A leucine near the start of a helix is the landmark of this site on a chorismate mutase from Streptomycetaceae. The starting antibody Fv reaches it with both chains, and also contacts the loop before it and the helical surface beyond. Every structure and binding effect described here is computed, and none is measured.

Target sequence: MPESVPHGDQPRPPRATEGIADDTAEQLSALDEQLIAQLVHRIRLARGHQLSRRAAGLPTTSLAQENAMLLRYAARLGDQGAGIALAILELSRPPASPAPAPERP

Starting Fv: VH: EVQLVESGGGVVQPGRSLRLSCAASGFNFKLAVMHWVRQAPGKGLEWVAVISAGGLRKYYADSVKGRFTISRDNSKSTLYLQMNNLRAEDTAVYYCARDNNVINPSTGTDDMGMAYWGQGTLVTVSS VL: QSVLTQPPSVSAAPGQKVTISCSGSSSIIENNSVSWYQQLPGTAPKLLIYDNNKRPSGIPDRFSGSKSGTSATLGITGLQTGDEADYYCGTFDDDYGRTVFGGGTKLTVL

The predicted pose of the binder on its target:
């Protein structure tokens, strides 16, 4: 980022953040949109996979696969990365089986 | 150095309850899949229960399903086994064990195996 | 009554080789990974082999594992008197993490 602004000679307008803070904030926002899109895609794919396994009479999830995911996230992102992985797994839970019709009191 | 220390065993009458604890140290407990395994005196190993790292998944042997509950407190690095409605056939040394936690580079899944064991706590169920 | 069958006992002289078998159905042996455990008298079990033939760190290479069809085998070479123990095979179900153990084999070093 060519943010080497010469020090001392330039006027300081009230909102002269152009080229430094605004660029970084815009980059972070764009990365957030990419992250969210990938999470939504992964959630949909995971739910579809789990529903296909349920339809085939298989367990909806694999303990070994879920644990490997946590280990990968923790290895690259530290202990809090395992927490991110757990949140993704919770968001990826497929819709529950239809509940029995509620009884009215 | 990985350490697992079970406690809470003792002598109880049939129909009573006990809660076992397993204190863990020397590894990141919150990332570990944990097991309970028991061994009746003079007999072989019998798997009892498993709990996933986040506690999201819990599975039980048929012999204990509905009576035993596995749980964990990751903030205290402690694994639990709540044993209700105990029977004589539940008499055993109870071990906690930690999963291997090794990713298979070919399959991308955890190569499961009980890599670390505690020394066990004895539960005796007798009249 | 274990669904995994092991011989109740095996014996061999120091320095010799022994194998311990573990057999079951296709659904419990062929489709699952096999692990092996050593239990010295009065102690907790110790993992020797996981994923059919892999050794954890610290297990000497004179312990080996293999699997073929519905049978798995633990091999021990260069037997030592300290190898006298009970040996268990176990299988893992990757989906549920359920484990089934064999009935155990008592190894005597004569």
């Amino acid at each position: 980022m060519p943010e080497s602004v010469p020090h001392g000679d330039q006027p300081r307008p009230p909102r002269a953040t152009e080229g430094i803070a605004d660029d970084t904030a815009e980059q972070l926002s764009a990365l957030d949109e990419q992250l969210i899109a990938q999470l939504v895609h992964r959630i949909r794919l995971a739910r579809g996979h789990q529903l296909s396994r349920r339809a085939a009479g298989l367990p909806t999830t694999s303990l070994a696969q879920e644990n490997a995911m946590l280990l990968r996230y923790a290895a690259r992102l530290g202990d809090q990365g395992a927490g991110i992985a757990l949140a993704i797994l919770e968001l990826s839970r497929p819709p529950a089986s239809p509940a029995p019709a509620p009884e009215r009191p | 150095e990985v350490q697992l220390v079970e406690s809470g065993g003792g002598v109880v009458q049939p129909g009573r309850s006990l809660r076992l604890s397993c204190a863990a140290s020397g590894f990141n407990f919150k990332l570990a899949v944990m097991h309970w395994v028991r061994q009746a005196p003079g007999k072989g190993l019998e798997w009892v229960a498993v709990i996933s790292a986040g506690g999201l998944r819990k599975y039980y042997a048929d012999s204990v399903k509905g009576r035993f509950t596995i749980s964990r407190d990751n903030s205290k690095s402690t694994l639990y086994l709540q044993m209700n409605n105990l029977r004589a056939e539940d008499t055993a040394v109870y071990y906690c064990a930690r999963d291997n936690n090794v990713i298979n580079p070919s399959t991308g899944t955890d190569d499961m195996g009980m890599a670390y064991w505690g020394q066990g706590t004895l539960v005796t169920v007798s009249s | 009554q274990s669904v995994l069958t092991q011989p109740p006992s095996v014996s061999a002289a120091p320095g010799q080789k022994v194998t311990i078998s573990c057999s079951g159905s296709s659904s419990i042996i062929e489709n699952n990974s096999v692990s092996w455990y050593q239990q010295l008298p009065g102690t907790a079990p110790k993992l020797l082999i996981y994923d059919n033939n892999k050794r954890p760190s610290g297990i000497p290479d004179r312990f080996s594992g293999s699997k073929s069809g519905t049978s798995a085998t633990l091999g021990i070479t260069g037997l030592q008197t300290g190898d006298e123990a009970d040996y268990y095979c176990g299988t893992f179900d990757d989906d549920y993490g359920r484990t089934v153990f064999g009935g155990g084999t008592k190894l005597t070093v004569l």

Numbering is sequential along each chain and follows no antibody scheme. Antibody residues are marked heavy-chain or light-chain, and unmarked residues, such as the landmark Leu63, belong to the target. Each mutant is built on the reference, the best design so far, which is initially the starting Fv.

## Mutant 1

The heavy-chain substitutions G54L, I103L and D110T replace a glycine that grazes Leu86, an isoleucine lying against Ala68 and Leu71, and an aspartate hydrogen-bonded to Ala64 and Asn67. The predicted consequence for complex formation is little or no difference, and the reference stays.

Heavy-chain Leu54 reaches the nonpolar patch of Leu70, Ala82 and Leu86, heavy-chain Leu103 trades Leu71 for Arg72, and heavy-chain Thr110 bonds to the Ala64 backbone. Heavy-chain Leu31 and Val33 lose their contacts with Ala74 and Asn67, so gains and losses may cancel.

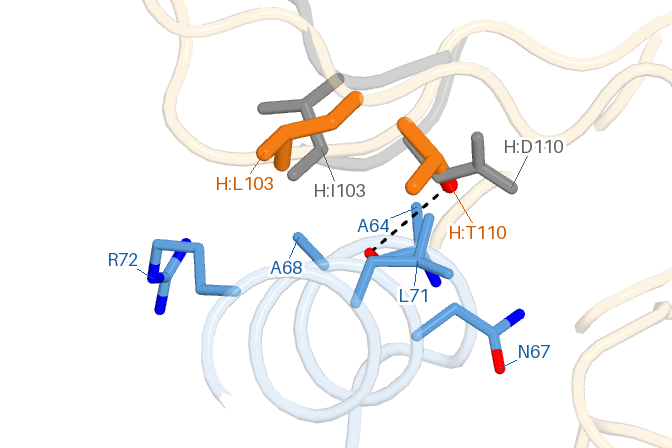
Heavy-chain D110T and I103L near Ala64, Asn67, Ala68, Leu71 and Arg72, with old side chains gray, new ones orange and target residues blue. The close-ups each come from a single predicted structure, whose polar contacts are dashed; the text follows the consensus of the predictions, so the two can differ.

## Mutant 2

Heavy-chain I103E joins light-chain D94N and Y96H. In the reference, the isoleucine covers Ala68 and Leu71, the aspartate uses its backbone to bond with Ser62, Leu63 and Ala64, and the tyrosine rests on Pro59. By the model's reckoning, this mutant is a much weaker binder.

It has no reliable placement, so its contacts are unknown. Putting a carboxylate against a nonpolar helix face is one plausible cost.

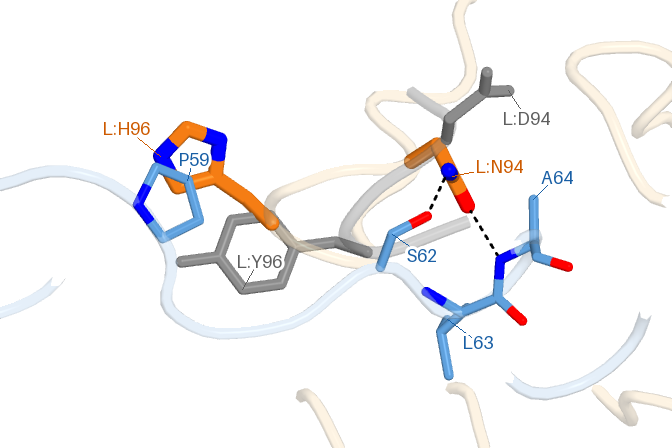
Light-chain D94N and Y96H beside Pro59, Ser62, Leu63 and Ala64.

## Mutant 3

Heavy-chain L31I alters the contact with Ala74, while light-chain Y96V and G97S change the residue on Pro59 and a glycine at the fringe of Leu63. These substitutions are predicted to compromise affinity severely.

The model cannot settle on a complex. Branching close to the backbone, or the loss of glycine's flexibility, could reshape the antibody loops, but neither idea is tested alone.

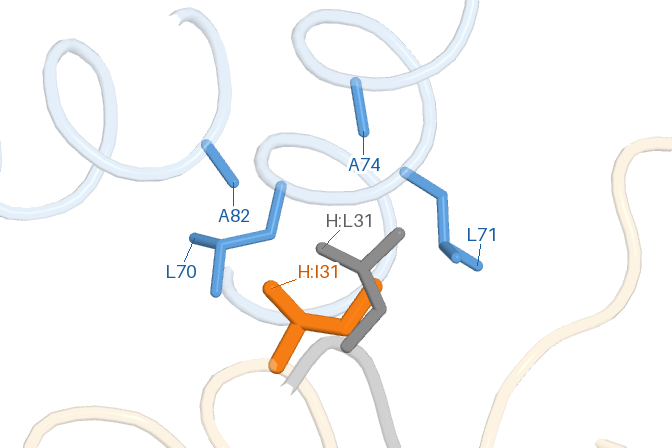
Heavy-chain L31I with Leu70, Leu71, Ala74 and Ala82.

## Mutant 4

Here heavy-chain L31Y and S52V accompany light-chain Y96E, at positions that meet Ala74, skim Leu63 and lean on Pro59, respectively. When they are introduced into the reference, predicted binding declines sharply.

The docking is again too uncertain to interpret. Tyrosine may be too bulky near Ala74, and glutamate offers little to a proline ring.

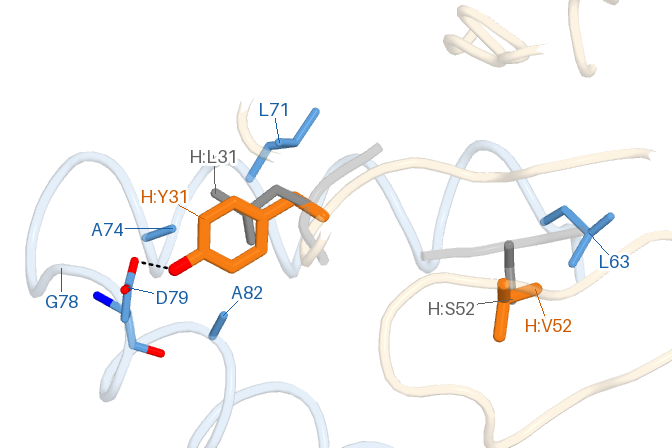
Heavy-chain L31Y and S52V with Leu63, Leu71, Ala74, Asp79 and Ala82.

## Mutant 5

The heavy-chain substitutions are S52T, at the edge of Leu63; L56F, at the contact with Leu89; and N101G, which removes a side chain that bonds to Asn67 and touches Leu71. After these changes, the antibody is expected to bind far more loosely.

No dependable binding mode emerges. Like the preceding mutant, this one puts a branched side chain at heavy-chain position 52, which may have little room, though the other substitutions could equally be responsible.

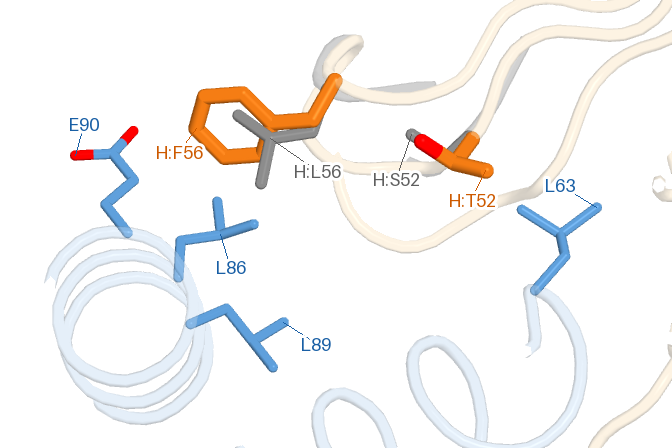
Heavy-chain L56F and S52T, overlaid on the reference pose, near Leu63, Leu86, Leu89 and Glu90.

## Mutant 6

Heavy-chain N28G removes an amide that bonds to Asp79. Light-chain D94E lengthens the residue alongside Ser62 to Ala64, and light-chain Y96L replaces the ring on Pro59. Computed binding for this mutant is much weaker than that of the reference.

Its position on the target is unresolved, which leaves the cause open. Disturbing polar contacts at separate parts of the site may be too much at once.

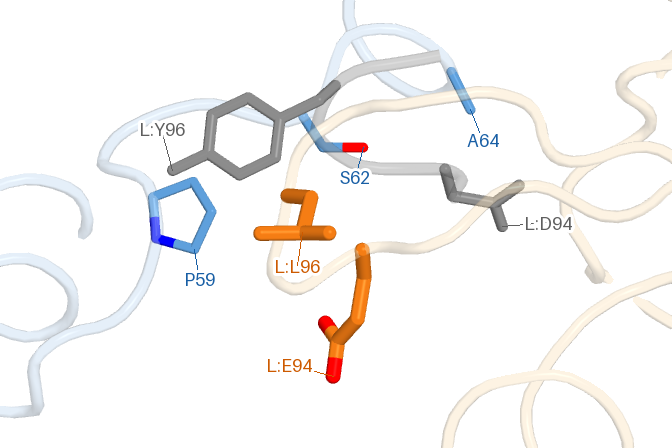
Light-chain D94E and Y96L, overlaid on the reference pose, beside Pro59, Ser62 and Ala64.

## Mutant 7

Heavy-chain G108Q changes a glycine whose backbone bonds to Arg72, and light-chain D94H and Y96G change the residues facing Ser62 to Ala64 and Pro59. The modelled effect on complex formation is a large loss.

There is no trustworthy structure to inspect. Removing a glycine from one CDR3 loop and adding one to the other could alter the backbone shapes on which their hydrogen bonds depend.

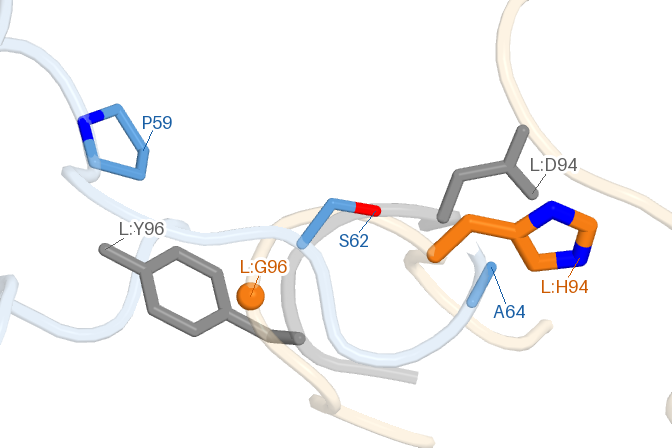
Light-chain D94H and Y96G with Pro59, Ser62 and Ala64.

## Mutant 8

Heavy-chain L56N and D110T are paired with light-chain Y96T. The old residues contact Leu89, bond to Ala64 and Asn67, and rest on Pro59, respectively. The model rates this mutant a stronger binder, and it becomes the reference, with all three substitutions carried forward.

Heavy-chain Thr110 keeps the backbone-to-backbone bond with Ala64, also bonds to that backbone through its hydroxyl, and sits against Asn67 and Ala68. A small, neutral side chain may suit this close approach, although D110T brings no net gain in mutant 1 and cannot take sole credit. Heavy-chain Asn56 only brushes Glu90 and Arg93. Light-chain Thr96 still meets Pro59, so the tyrosine ring appears dispensable, and its removal alone is unlikely to explain the earlier losses.

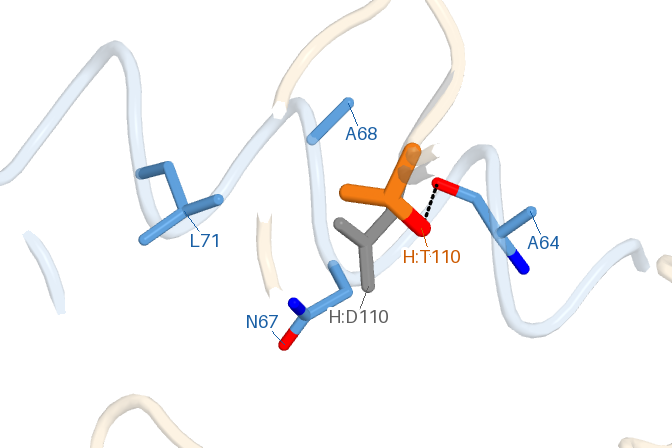
Heavy-chain D110T against Ala64, Asn67, Ala68 and Leu71.

## Mutant 9

Heavy-chain G54F, D99N and N101D replace the glycine near Leu86, an aspartate with no persistent target contact, and the asparagine bonded to Asn67. Together they are predicted to boost affinity, and all three pass into the new reference.

Heavy-chain Phe54 covers Leu70, Ala82 and Leu86, and burying that nonpolar patch is a likely contributor. Heavy-chain Asn99 makes no lasting contact, and heavy-chain Asp101 merely skims Leu71, while heavy-chain Thr110 exchanges its side-chain bond to Ala64 for one to Asn67. Heavy-chain Val50 and Tyr59 also close around Leu63. The benefit may therefore come partly from a reseating of the whole interface.

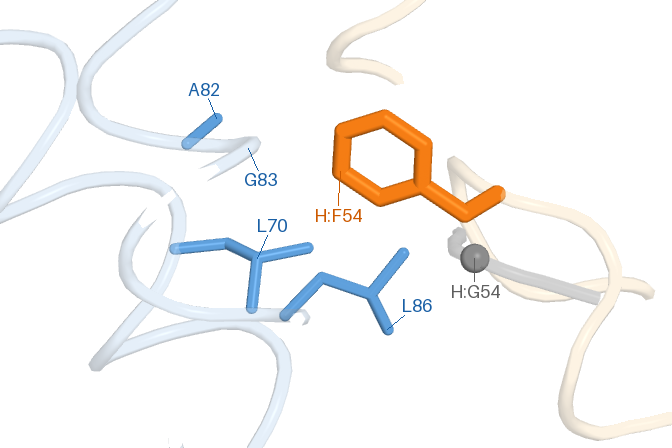
Heavy-chain G54F among Leu70, Ala82, Gly83 and Leu86.

## Mutant 10

Heavy-chain N28P and R57N remove the partner of Asp79 and an arginine that touches Thr61 and forms a salt bridge with Glu66. Light-chain D94R replaces an aspartate whose side chain now bonds to Ser62 and the backbone of Leu63 and Ala64. With these substitutions, predicted binding declines, and the reference is kept.

Heavy-chain Pro28 and Asn57 make no firm contacts, and light-chain Arg94 holds Ser62 to Ala64 mainly through its backbone. The lost polar pairings probably matter. Aspartate is well suited to accepting bonds from the exposed amides at a helix start, which an arginine side chain cannot do.

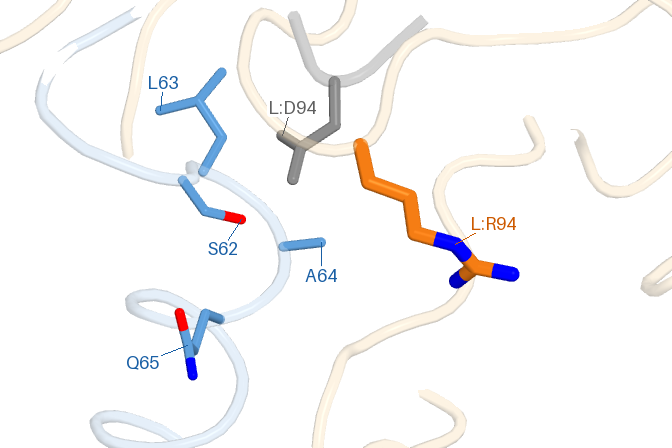
Light-chain D94R beside Ser62, Leu63, Ala64 and Gln65.

## Mutant 11

Heavy-chain L31V and G108P come with light-chain F92L. The leucine touches Ala74, the glycine lies loosely near Gln65, Ala68 and Arg72, and the phenylalanine presses on Leu63. The resulting antibody is expected to bind much less tightly.

Heavy-chain Val31 shifts to Asn67 and Leu71, and heavy-chain Pro108 stays peripheral. Light-chain Leu92 and heavy-chain Val50 are both out of contact with Leu63, and light-chain Asp94 loses its side-chain bond to Ser62. A looser enclosure of Leu63 is a reasonable explanation.

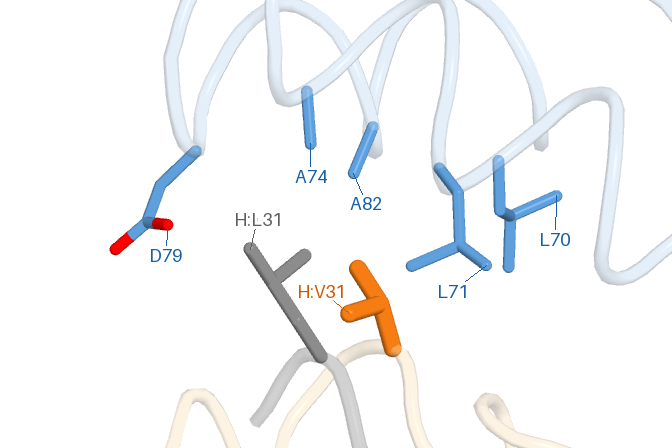
Heavy-chain L31V with Leu70, Leu71, Ala74, Asp79 and Ala82.

## Mutant 12

Heavy-chain L31A, light-chain F92Y and light-chain D95W change residues in contact with Ala74, Leu63 and Pro59, respectively. Binding of this mutant is computed to be far weaker than that of the reference.

Light-chain Trp95 spreads over Arg53, Thr61 and Ser62, but light-chain Asp94 gives up its bonds to Ser62 and the Leu63 backbone. Light-chain Tyr92 leaves Leu63, and heavy-chain Ala31 scarcely reaches the target. The added bulk seems to displace more useful contacts than it supplies.

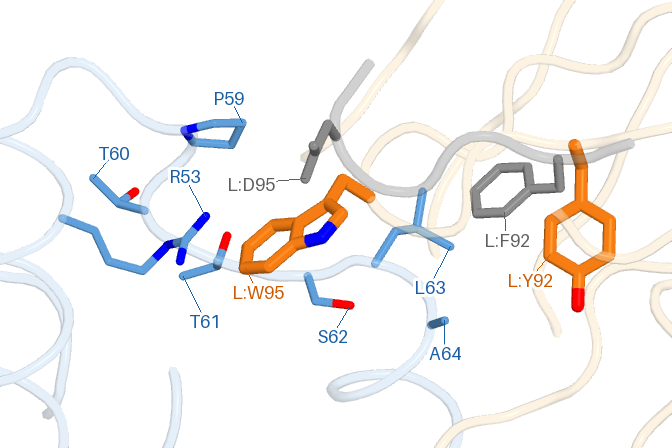
Light-chain D95W and F92Y near Arg53, Pro59, Thr61, Ser62 and Leu63.

## Mutant 13

Heavy-chain V50W and Y59F alter residues lining Leu63, and heavy-chain R57M removes the charge paired with Glu66. The predicted result is a large loss in complex formation.

Heavy-chain Trp50 and Met57 both touch Leu63, but heavy-chain Phe59 does not, and the salt bridge is gone. Heavy-chain Val33 and Met112 also lose Asn67 and Ala64. Extra nonpolar bulk here appears to be a poor exchange for close fit and charge pairing.

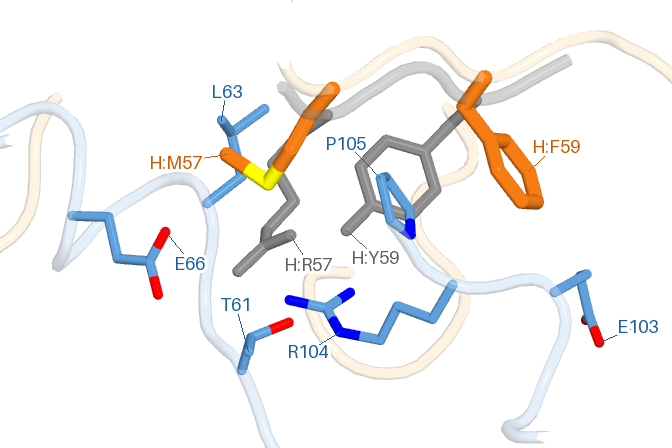
Heavy-chain R57M and Y59F with Thr61, Leu63 and Glu66.

## Mutant 14

Heavy-chain N56Y enlarges a residue on the margin of Glu66 and Leu86, and heavy-chain R57G deletes the side chain bridging to Glu66. Light-chain D94Y replaces the aspartate bonded along Ser62 to Ala64. The model judges this mutant a far weaker binder.

Heavy-chain Tyr56 bonds to Glu66 and lies against Leu70 and Leu86, but heavy-chain Gly57 is out of contact and light-chain Tyr94 only touches Ala64. As in mutant 10, losing the arginine and aspartate together probably outweighs any new contacts.

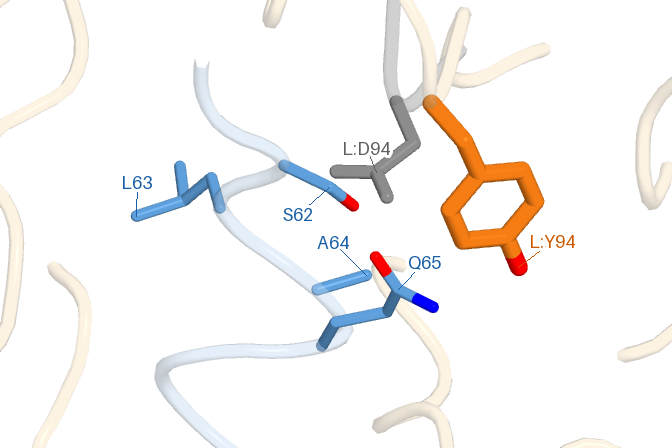
Light-chain D94Y next to Ser62, Leu63, Ala64 and Gln65.

## Mutant 15

Heavy-chain F54L, N56S and D101N replace the ring over Leu70, Ala82 and Leu86, the asparagine near Glu66 and Leu86, and the aspartate near Leu71. These substitutions are predicted to reduce affinity greatly.

Heavy-chain Leu54 keeps Leu70 and Leu86 but misses Ala82, heavy-chain Ser56 remains marginal, and heavy-chain Asn101 gains contact with Leu71. Leucine may fill the patch less well than phenylalanine, consistent with mutant 1, but such modest contact changes do not explain the size of the loss.

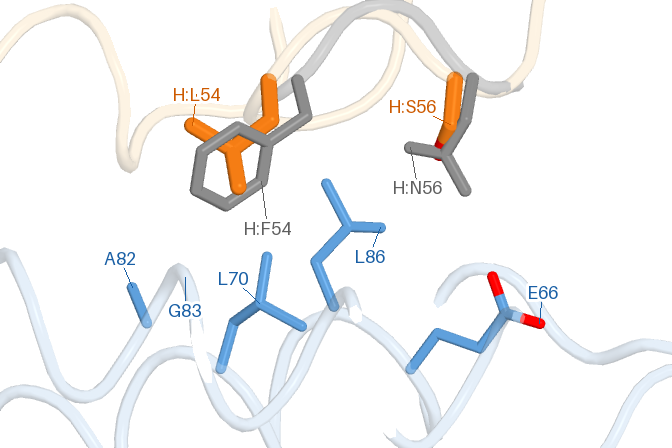
Heavy-chain F54L and N56S with Glu66, Leu70, Ala82 and Leu86.

## What the target wants

The best design is mutant 9, which differs from the start by heavy-chain G54F, L56N, D99N, N101D and D110T and light-chain Y96T. It is predicted to bind far better than the starting Fv, with moderate confidence in the modelled interface.

Final Fv: VH: EVQLVESGGGVVQPGRSLRLSCAASGFNFKLAVMHWVRQAPGKGLEWVAVISAFGNRKYYADSVKGRFTISRDNSKSTLYLQMNNLRAEDTAVYYCARNNDVINPSTGTTDMGMAYWGQGTLVTVSS VL: QSVLTQPPSVSAAPGQKVTISCSGSSSIIENNSVSWYQQLPGTAPKLLIYDNNKRPSGIPDRFSGSKSGTSATLGITGLQTGDEADYYCGTFDDDTGRTVFGGGTKLTVL

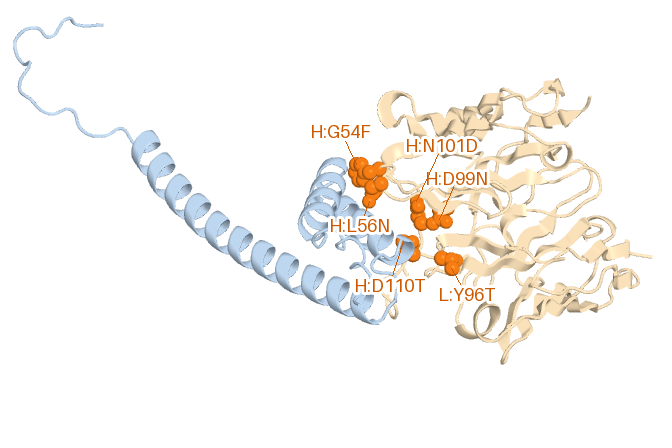
The final complex, with the target pale blue, the antibody pale orange and side chains that differ from the start as orange spheres.

No substitution is tested alone, so the preferences at individual positions are inferences. The predictions favor a snug, largely nonpolar enclosure for Leu63, made of heavy-chain Val33, Val50, Tyr59 and Met112 and light-chain Phe92. They also favor an aromatic ring at heavy-chain position 54 over Leu70, Ala82 and Leu86, with heavy-chain Leu31 on Ala74 and heavy-chain Ile103 along Ala68, Leu71 and Arg72.

The favored polar partners are light-chain Asp94 for Ser62 and the Leu63 and Ala64 backbone, heavy-chain Thr110 for Ala64 and Asn67, heavy-chain Arg57 for Glu66, and heavy-chain Asn28 and Lys30 for Asp79. Small polar residues are accommodated at heavy-chain position 56 and light-chain position 96.

The predictions argue against crowding or opening the Leu63 enclosure, and against trading those polar partners for bulk. Every mutant that replaces light-chain Asp94, heavy-chain Arg57 or heavy-chain Leu31 has weaker predicted binding, so these are best kept unless a single substitution shows otherwise.